The target was a SAM-dependent methyltransferase from a Gammaproteobacteria bacterium.

Target sequence: MIADFNDAFHRHKQDCQILYEEKRWANADHLAGLAAECGLKAVMMALGMPVDKKSGSPRSKKYRVHLPAIWNAFQQFVANTHGAILALHLSTPSPFAHPHVWHVAQRYEPQSNFTKAVVDDHLEGLKEVENVYNRAKLAGFI

Starting antibody Fv, with heavy (HC) and light (LC) chains each numbered sequentially: VH: EVQLVESGGGLVQPGGSLRLSCAASGFTFSDNSAHWVRQSPGKGLEWVARIIMNVGYSRYADSVKGRFTISADTSKNTAYLQMNSLRAEDTAIYYCSRNKTMYNSGLAYWGQGTLVTVSS VL: DIQMTQSPILLSASVGDRVTITCRASQDEDNDLAWYQQRTNGSPRLLIYSATNLYSGVPSRFSGSRSGTDFTLTISSLQPEDEADYYCQQDPPSHYTFGAGTKVEIK

In silico complex, binder last:
Amino acid sequence: MIADFNDAFHRHKQDCQILYEEKRWANADHLAGLAAECGLKAVMMALGMPVDKKSGSPRSKKYRVHLPAIWNAFQQFVANTHGAILALHLSTPSPFAHPHVWHVAQRYEPQSNFTKAVVDDHLEGLKEVENVYNRAKLAGFI
Amino acid sequence: EVQLVESGGGLVQPGGSLRLSCAASGFTFSDNSAHWVRQSPGKGLEWVARIIMNVGYSRYADSVKGRFTISADTSKNTAYLQMNSLRAEDTAIYYCSRNKTMYNSGLAYWGQGTLVTVSS
Amino acid sequence: DIQMTQSPILLSASVGDRVTITCRASQDEDNDLAWYQQRTNGSPRLLIYSATNLYSGVPSRFSGSRSGTDFTLTISSLQPEDEADYYCQQDPPSHYTFGAGTKVEIK
């Protein structure tokens, strides 16, 4: 089983939109964070981040992390690459850390914990990652 | 610059069929939605249908469910509205519109409209 | 089913007046709302999206606000070119219903 962060980025974004339009806030929010994480990792790979050949996962444990940590890890990683300017397009603090923390374990939480307002705040973060991804694509990195 | 051009309007008898097209140019991204919005002469706007272009996920107003089908050809950046079992009350200018982004962005882009007249 | 009640249907005002148009949703479902302008013989033009966000290129005299199920479009100082029909539209989730419209006329 080999990770494909480009495919996962696009797939999770599209499904997030469907779930959002159906008011399925919990899974829309979960997929928003997964999409953003995959988008950041896809750009990091395009800029030379080593991955394990068998799993497709980042080789360094520094980059084998989830949101919100991958947000700062992305900024640190690209600073030493020809893509350093991409870090300027990510907010500090991350929209996945403030005002609402996104965490992969939330997939186990009851759906009543998730509202449109929470999802909208996290979608600002996904929009930032989309912008970074598209800038990387226009620059020829992807 | 984004441009939307509708075509396919015309005169048709009740019970007839017509297919509208909405060709778009100038889009950098294809993951937005296409909408059809109609306006009867001297009346307000009525939303008809929407399709999420990349996914093919569609929704319809109750007034057209079962009679109209929205579809997309993303390779041509074109949305279609197949209108069957047309009625006099379907007479309207049909606008194509597109949002700018996937989420909560409103209908930023509009075509010029194409007239559909359903009359004996 | 969500219905949008738009008022007033007709508004007559002078250049420079502050103009307010309202839409009320029949249910509080955390829906967004957009505002459109349509001039005579023109296509609709987006003014406000997500209830309060001014669309790019729209003059700053236009603003939107929300209180529960009540949505408001305000023109702070009416200009001659603002004579038009105005529509609200419920935007995601799932329903895209337009209000009946408000005609704004210059006295």

All structures and binding effects described here were computed rather than measured.

## Mutant 1: HC 31, LC 31 and 32

Asparagine went in place of HC Asp31, and tyrosine in place of both LC Asn31 and LC Asp32. The HC and LC aspartates had formed salt bridges with target Lys13 and Lys116 respectively, while LC Asn31 had grazed target Lys23. With these changes, predicted binding was far weaker than for the starting design, which remained the current lead. No reliable pose emerged. Losing the charges opposite two lysines was a plausible cause, though no change was tested alone.

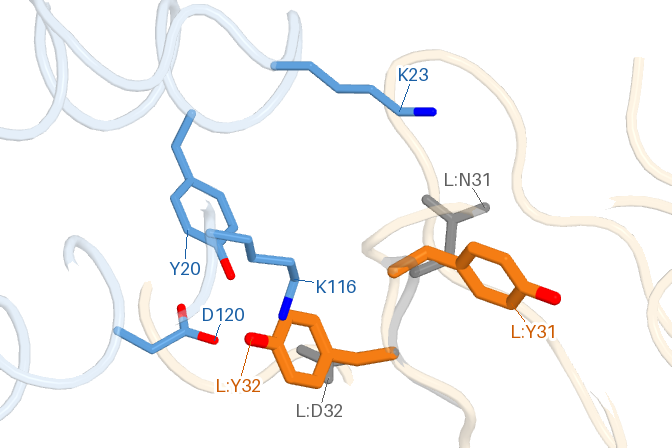
Tyrosines (orange) in place of LC Asn31 and Asp32 (gray), laid onto the starting pose, with target Tyr20, Lys23, Lys116 and Asp120 (blue). Throughout, dashed lines are the polar contacts of just the one model drawn; only those that persist from model to model count as bonds in the text.

## Mutant 2: HC 57, LC 32 and 96

This mutant carried serine in place of HC Tyr57, threonine in place of LC Asp32 and glutamine in place of LC Tyr96. HC Tyr57 had rested on target Ile18 and hydrogen-bonded to target Glu22, the aspartate had paired with target Lys116, and LC Tyr96 had hydrogen-bonded to target Glu21. The prediction was that these changes would severely compromise binding. The binder could not be placed confidently, but the shorter side chains may have failed to reach those partners.

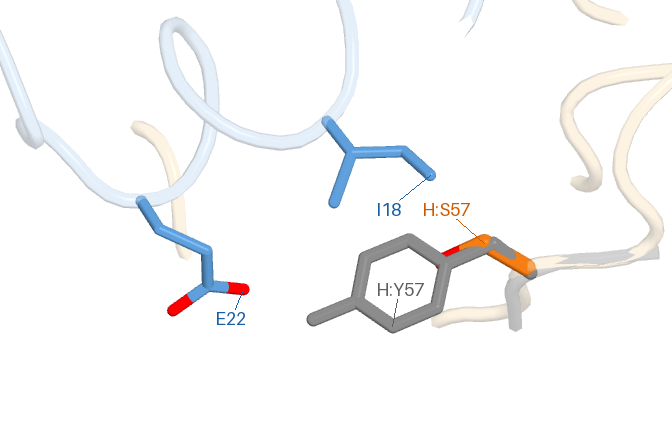
Serine in place of HC Tyr57, with target Ile18 and Glu22.

## Mutant 3: HC 54 and 59, LC 29

Aspartate went in place of HC Asn54, lysine in place of HC Arg59 and leucine in place of LC Glu29. The asparagine had brushed target Gln14, while the arginine and glutamate had made salt bridges with target Glu22 and Lys23 respectively. The target was expected to find this mutant a much looser partner. Without a trustworthy pose, disrupted charge pairing was only a likely explanation.

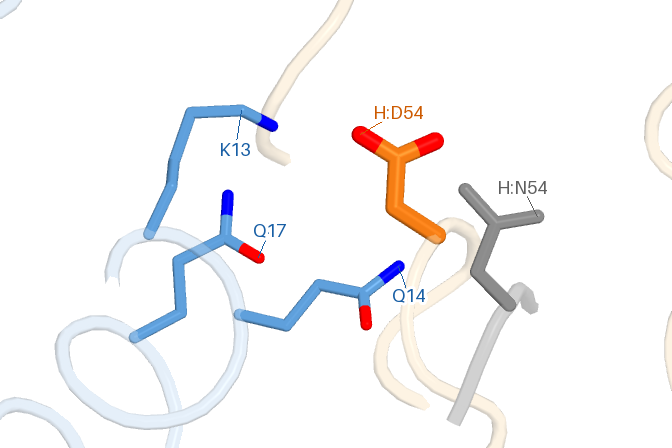
Aspartate in place of HC Asn54, with target Lys13, Gln14 and Gln17.

## Mutant 4: HC 103

Serine was put in place of HC Tyr103, which had hydrogen-bonded to the backbone of target Lys13 and lain against target Gln17 and Leu123. The serine form was predicted to grip about as tightly as the current lead, and was not kept. Serine only skimmed the target, and the pose shifted. HC Met102 gained contact with target Tyr20 and Leu123, and HC Ile52 with target Glu21, while LC Asp30 left target Lys116. The new packing may have offset the missing ring.

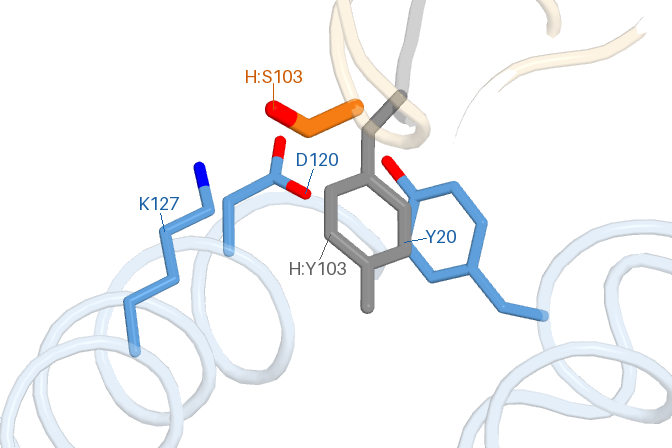
Serine in place of HC Tyr103, the old binder laid onto the new pose, with target Tyr20, Asp120 and Lys127.

## Mutant 5: HC 57

Glutamate went in place of HC Tyr57, the partner of target Ile18 and Glu22. After this change, computed affinity was lower. The pose was uncertain, but a carboxylate probably suited neither the hydrophobic isoleucine nor the like-charged glutamate.

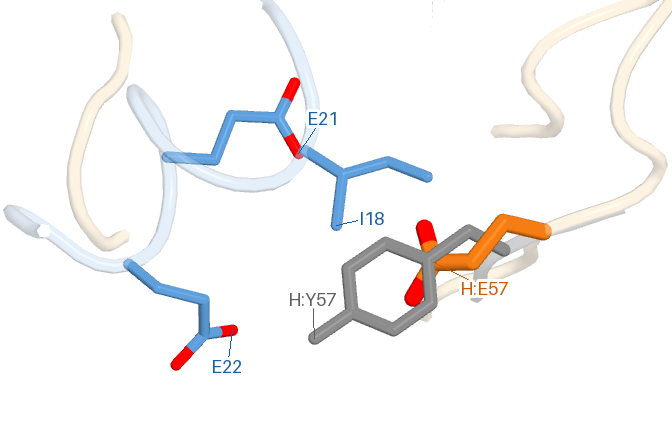
Glutamate in place of HC Tyr57, with target Ile18, Glu21 and Glu22.

## Mutant 6: HC 102

Glutamine went in place of HC Met102, a CDR-H3 residue that had leaned on target Lys13 and Gln17. Compared with the current lead, this produced tighter predicted binding, and the change was carried forward. Glutamine still lay against target Gln17, now with a backbone hydrogen bond to it, and also hydrogen-bonded to target Glu130. These polar contacts probably explained the gain, since an amide can donate hydrogen bonds that a methionine side chain cannot.

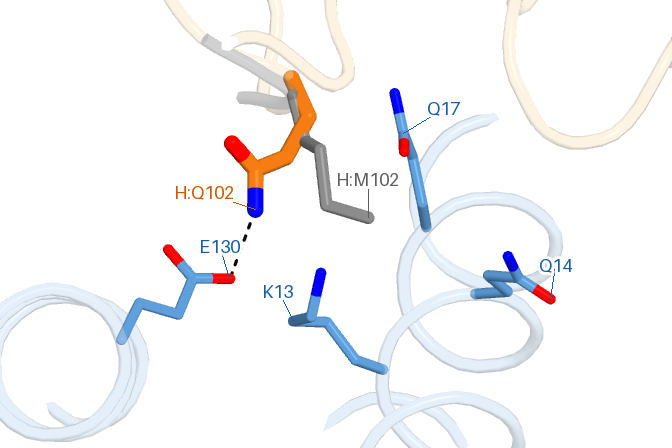
Glutamine in place of HC Met102, with target Lys13, Gln14, Gln17 and Glu130.

## Mutant 7: HC 103

Phenylalanine was tried in place of HC Tyr103, which in the current lead touched target Cys16, Gln17, Tyr20 and Leu123. With phenylalanine there, modelled binding was far weaker. No dependable pose was found, and the tyrosine's contacts did not explain why removing its hydroxyl cost so much.

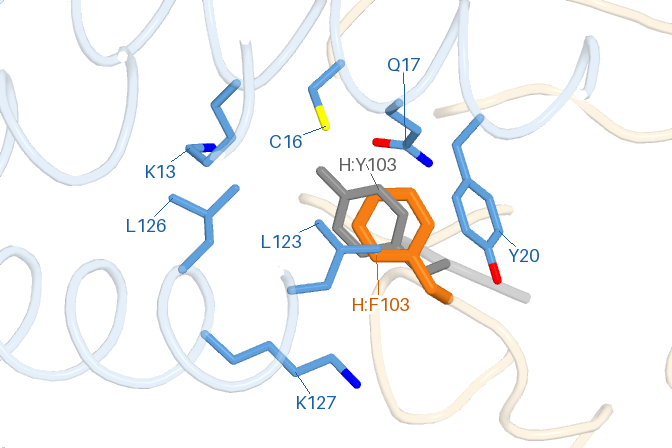
Phenylalanine in place of HC Tyr103, with target residues including Cys16, Gln17, Tyr20 and Leu123.

## Mutant 8: HC 101

Valine went in place of HC Thr101, which had no persistent contact with the target. This change was predicted to impair binding badly. The complex could not be modelled with confidence, and no lost contact accounted for the result. An effect on the shape of CDR-H3 was one possibility.

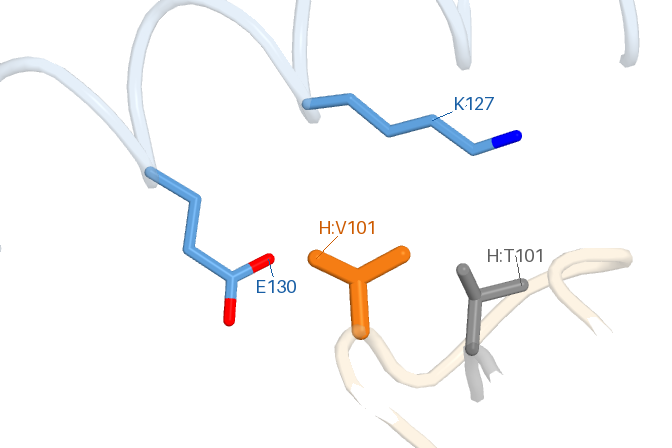
Valine in place of HC Thr101, with target Lys127 and Glu130.

## Mutant 9: HC 59

Tyrosine was put in place of HC Arg59, which had formed a salt bridge with target Glu22. In the prediction, the target found this mutant a far looser partner. Its pose was unresolved, but a neutral ring presumably could not stand in for a positive charge beside that glutamate.

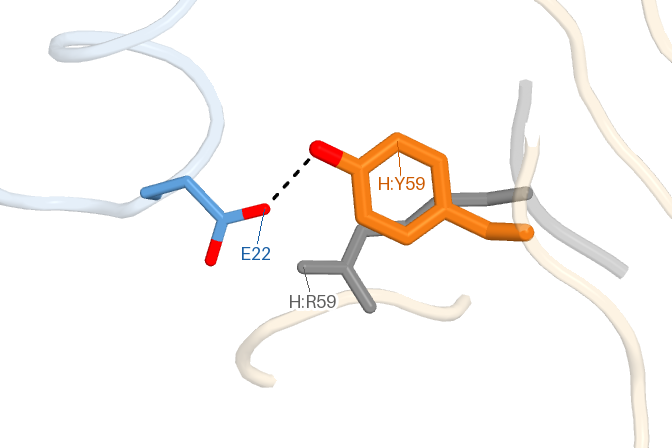
Tyrosine in place of HC Arg59, with target Glu22.

## Mutant 10: HC 102

Phenylalanine went in place of HC Gln102, which had hydrogen-bonded to target Gln17 and Glu130. This form was computed to grip more tightly and became the current lead. The ring settled against target Gln17, Tyr20 and Leu123. Next door, HC Tyr103 left target Gln17 and hydrogen-bonded to target Glu124 and the backbone of target Leu123. Covering the hydrophobic patch, together with that rearrangement, apparently outweighed the glutamine's lost bonds.

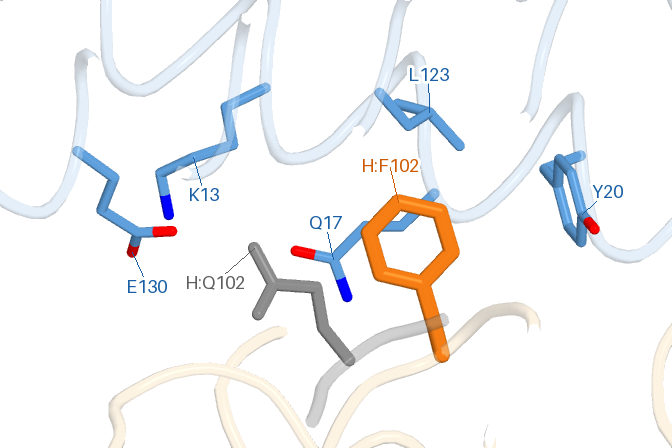
Phenylalanine in place of HC Gln102, with target residues including Gln17, Tyr20, Leu123 and Glu130.

## Mutant 11: HC 101 and 103, LC 92

This mutant combined valine in place of HC Thr101, phenylalanine in place of HC Tyr103 and glycine in place of LC Pro92. The threonine had lacked a stable target contact. The tyrosine had packed against target Tyr20, Leu123 and Glu124, hydrogen-bonding to the latter two, and the proline had grazed target Glu21 and Lys116. After these changes, predicted affinity was much higher, and all three were kept.

HC Phe103 retained the packing without the hydrogen bonds, while neither HC Val101 nor LC Gly92 steadily touched the target. Elsewhere, HC Phe29 met target Asn134, HC Asp31 regained its salt bridge with target Lys13, and the HC Asn54 backbone hydrogen-bonded to target Gln14. Each HC change had fared badly alone on an earlier lead, so context seemed to matter. HC Phe102 or a more flexible CDR-L3 may have accommodated them, but no single change could be credited.

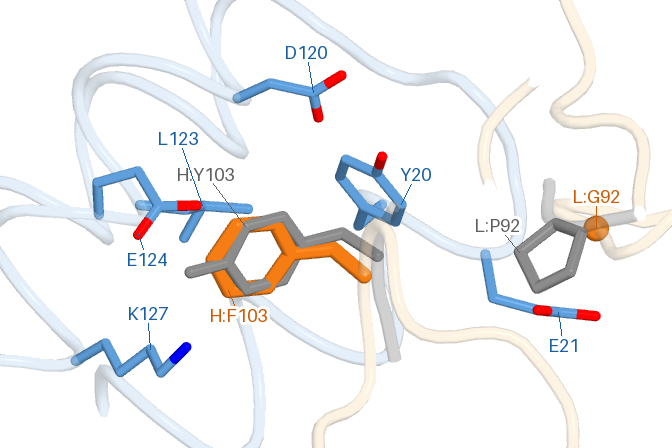
Phenylalanine in place of HC Tyr103 and glycine in place of LC Pro92, with target residues including Tyr20, Glu21, Leu123 and Glu124.

## Mutant 12: HC 104, LC 94 and 96

Proline went in place of HC Asn104, glycine in place of LC Ser94 and leucine in place of LC Tyr96. The asparagine had hydrogen-bonded to target Lys116 and Asp120, and both LC residues to target Glu21. Against the current lead, this produced far looser modelled binding. Proline and leucine made no lasting target contact, and glycine kept only a bond between backbones. New HC packing on target Cys16, Gln17 and Ile18 apparently could not repay the combined loss of hydrogen bonds.

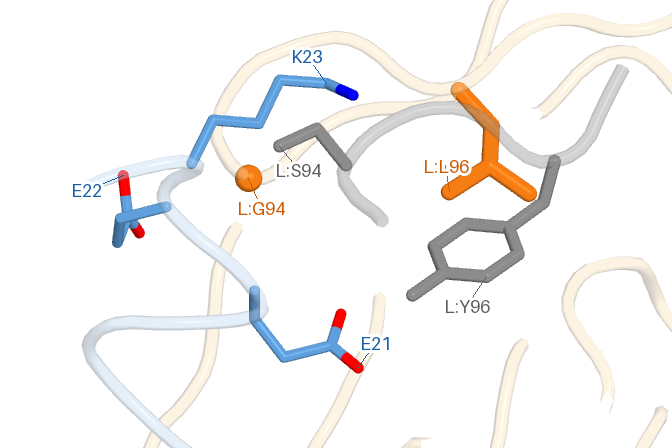
Glycine in place of LC Ser94 and leucine in place of LC Tyr96, with target Glu21, Glu22 and Lys23.

## Mutant 13: LC 94

Glycine alone was tried in place of LC Ser94, which had held target Glu21 through both backbone and hydroxyl. With glycine there, predicted binding was weaker than for the current lead. Only the bond between backbones survived, and HC Tyr57 and HC Arg59 also lost hold of target Glu21. Despite new contacts, including a salt bridge from LC Asp91 to target Lys23, the result suggested that serine helped organize an important network around that glutamate.

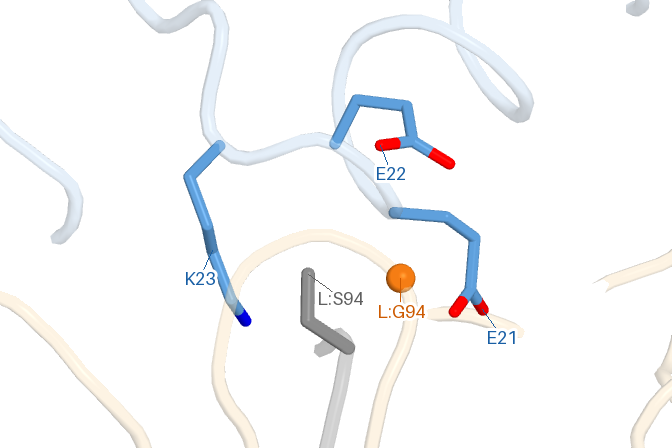
Glycine in place of LC Ser94, with target Glu21, Glu22 and Lys23.

## Mutant 14: HC 31, 102 and 103

Asparagine went in place of HC Asp31, leucine in place of HC Phe102 and tryptophan in place of HC Phe103. The aspartate had paired with target Lys13 while sitting near the like charge of target Glu130, and both rings had covered target Tyr20 and Leu123. These changes were expected to compromise binding, and the current lead stood.

Asparagine hydrogen-bonded to target Glu130 but lost the salt bridge. Leucine touched target Lys13 and Gln17, leaving the hydrophobic patch, while tryptophan stayed on it and reached target Leu126 and Lys127. The lost charge pair or the rearranged packing could have been responsible.

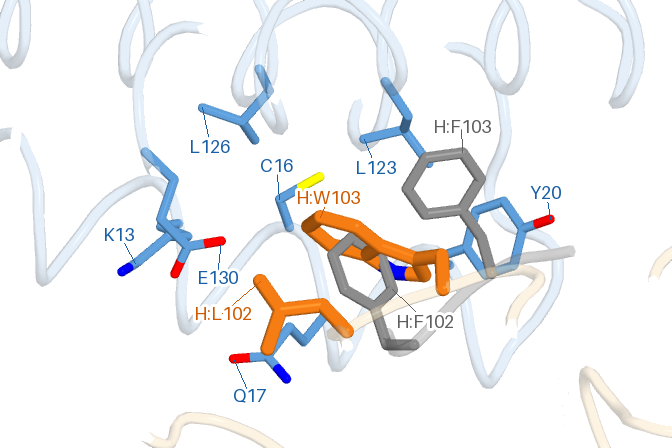
Leucine in place of HC Phe102 and tryptophan in place of HC Phe103, with target residues including Lys13, Gln17, Tyr20 and Leu123.

## What the predictions favored

The best design was mutant 11, predicted to bind far more tightly than the start. It carried HC Val101, HC Phe102, HC Phe103 and LC Gly92.

Final sequence: VH: EVQLVESGGGLVQPGGSLRLSCAASGFTFSDNSAHWVRQSPGKGLEWVARIIMNVGYSRYADSVKGRFTISADTSKNTAYLQMNSLRAEDTAIYYCSRNKVFFNSGLAYWGQGTLVTVSS VL: DIQMTQSPILLSASVGDRVTITCRASQDEDNDLAWYQQRTNGSPRLLIYSATNLYSGVPSRFSGSRSGTDFTLTISSLQPEDEADYYCQQDGPSHYTFGAGTKVEIK

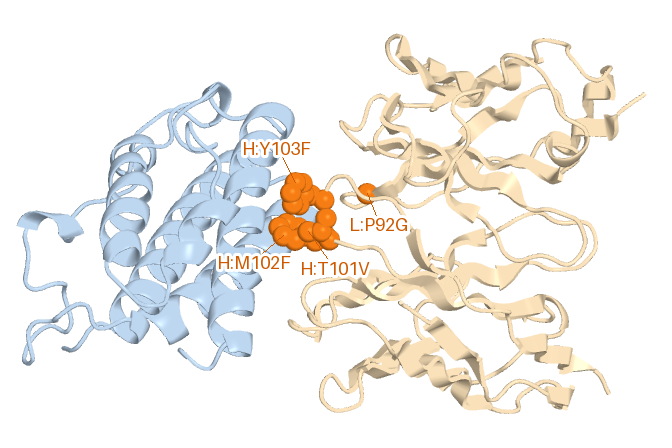
The final complex, with the target pale blue, the binder pale orange and side chains differing from the start as orange spheres.

The predictions favored phenylalanines at HC 102 and 103 over target Tyr20 and Leu123, although the second succeeded only alongside other changes. Around target Glu21 and Glu22, they favored positive charges and hydrogen-bond donors: HC Arg59, HC Tyr57 and LC Ser94, each supported by a single change, plus LC Tyr96 and the untested HC Arg50. The best design also kept HC Asp31, LC Glu29 and LC Asp32 opposite target Lys13, Lys23 and Lys116, and HC Asn104 beside target Asp120, though these were altered only in combinations.

The predictions argued against neutralizing those charge pairs, putting an acid at HC 57 or stripping hydrogen bonds from target Glu21. They also cautioned against judging a CDR-H3 change in only one background.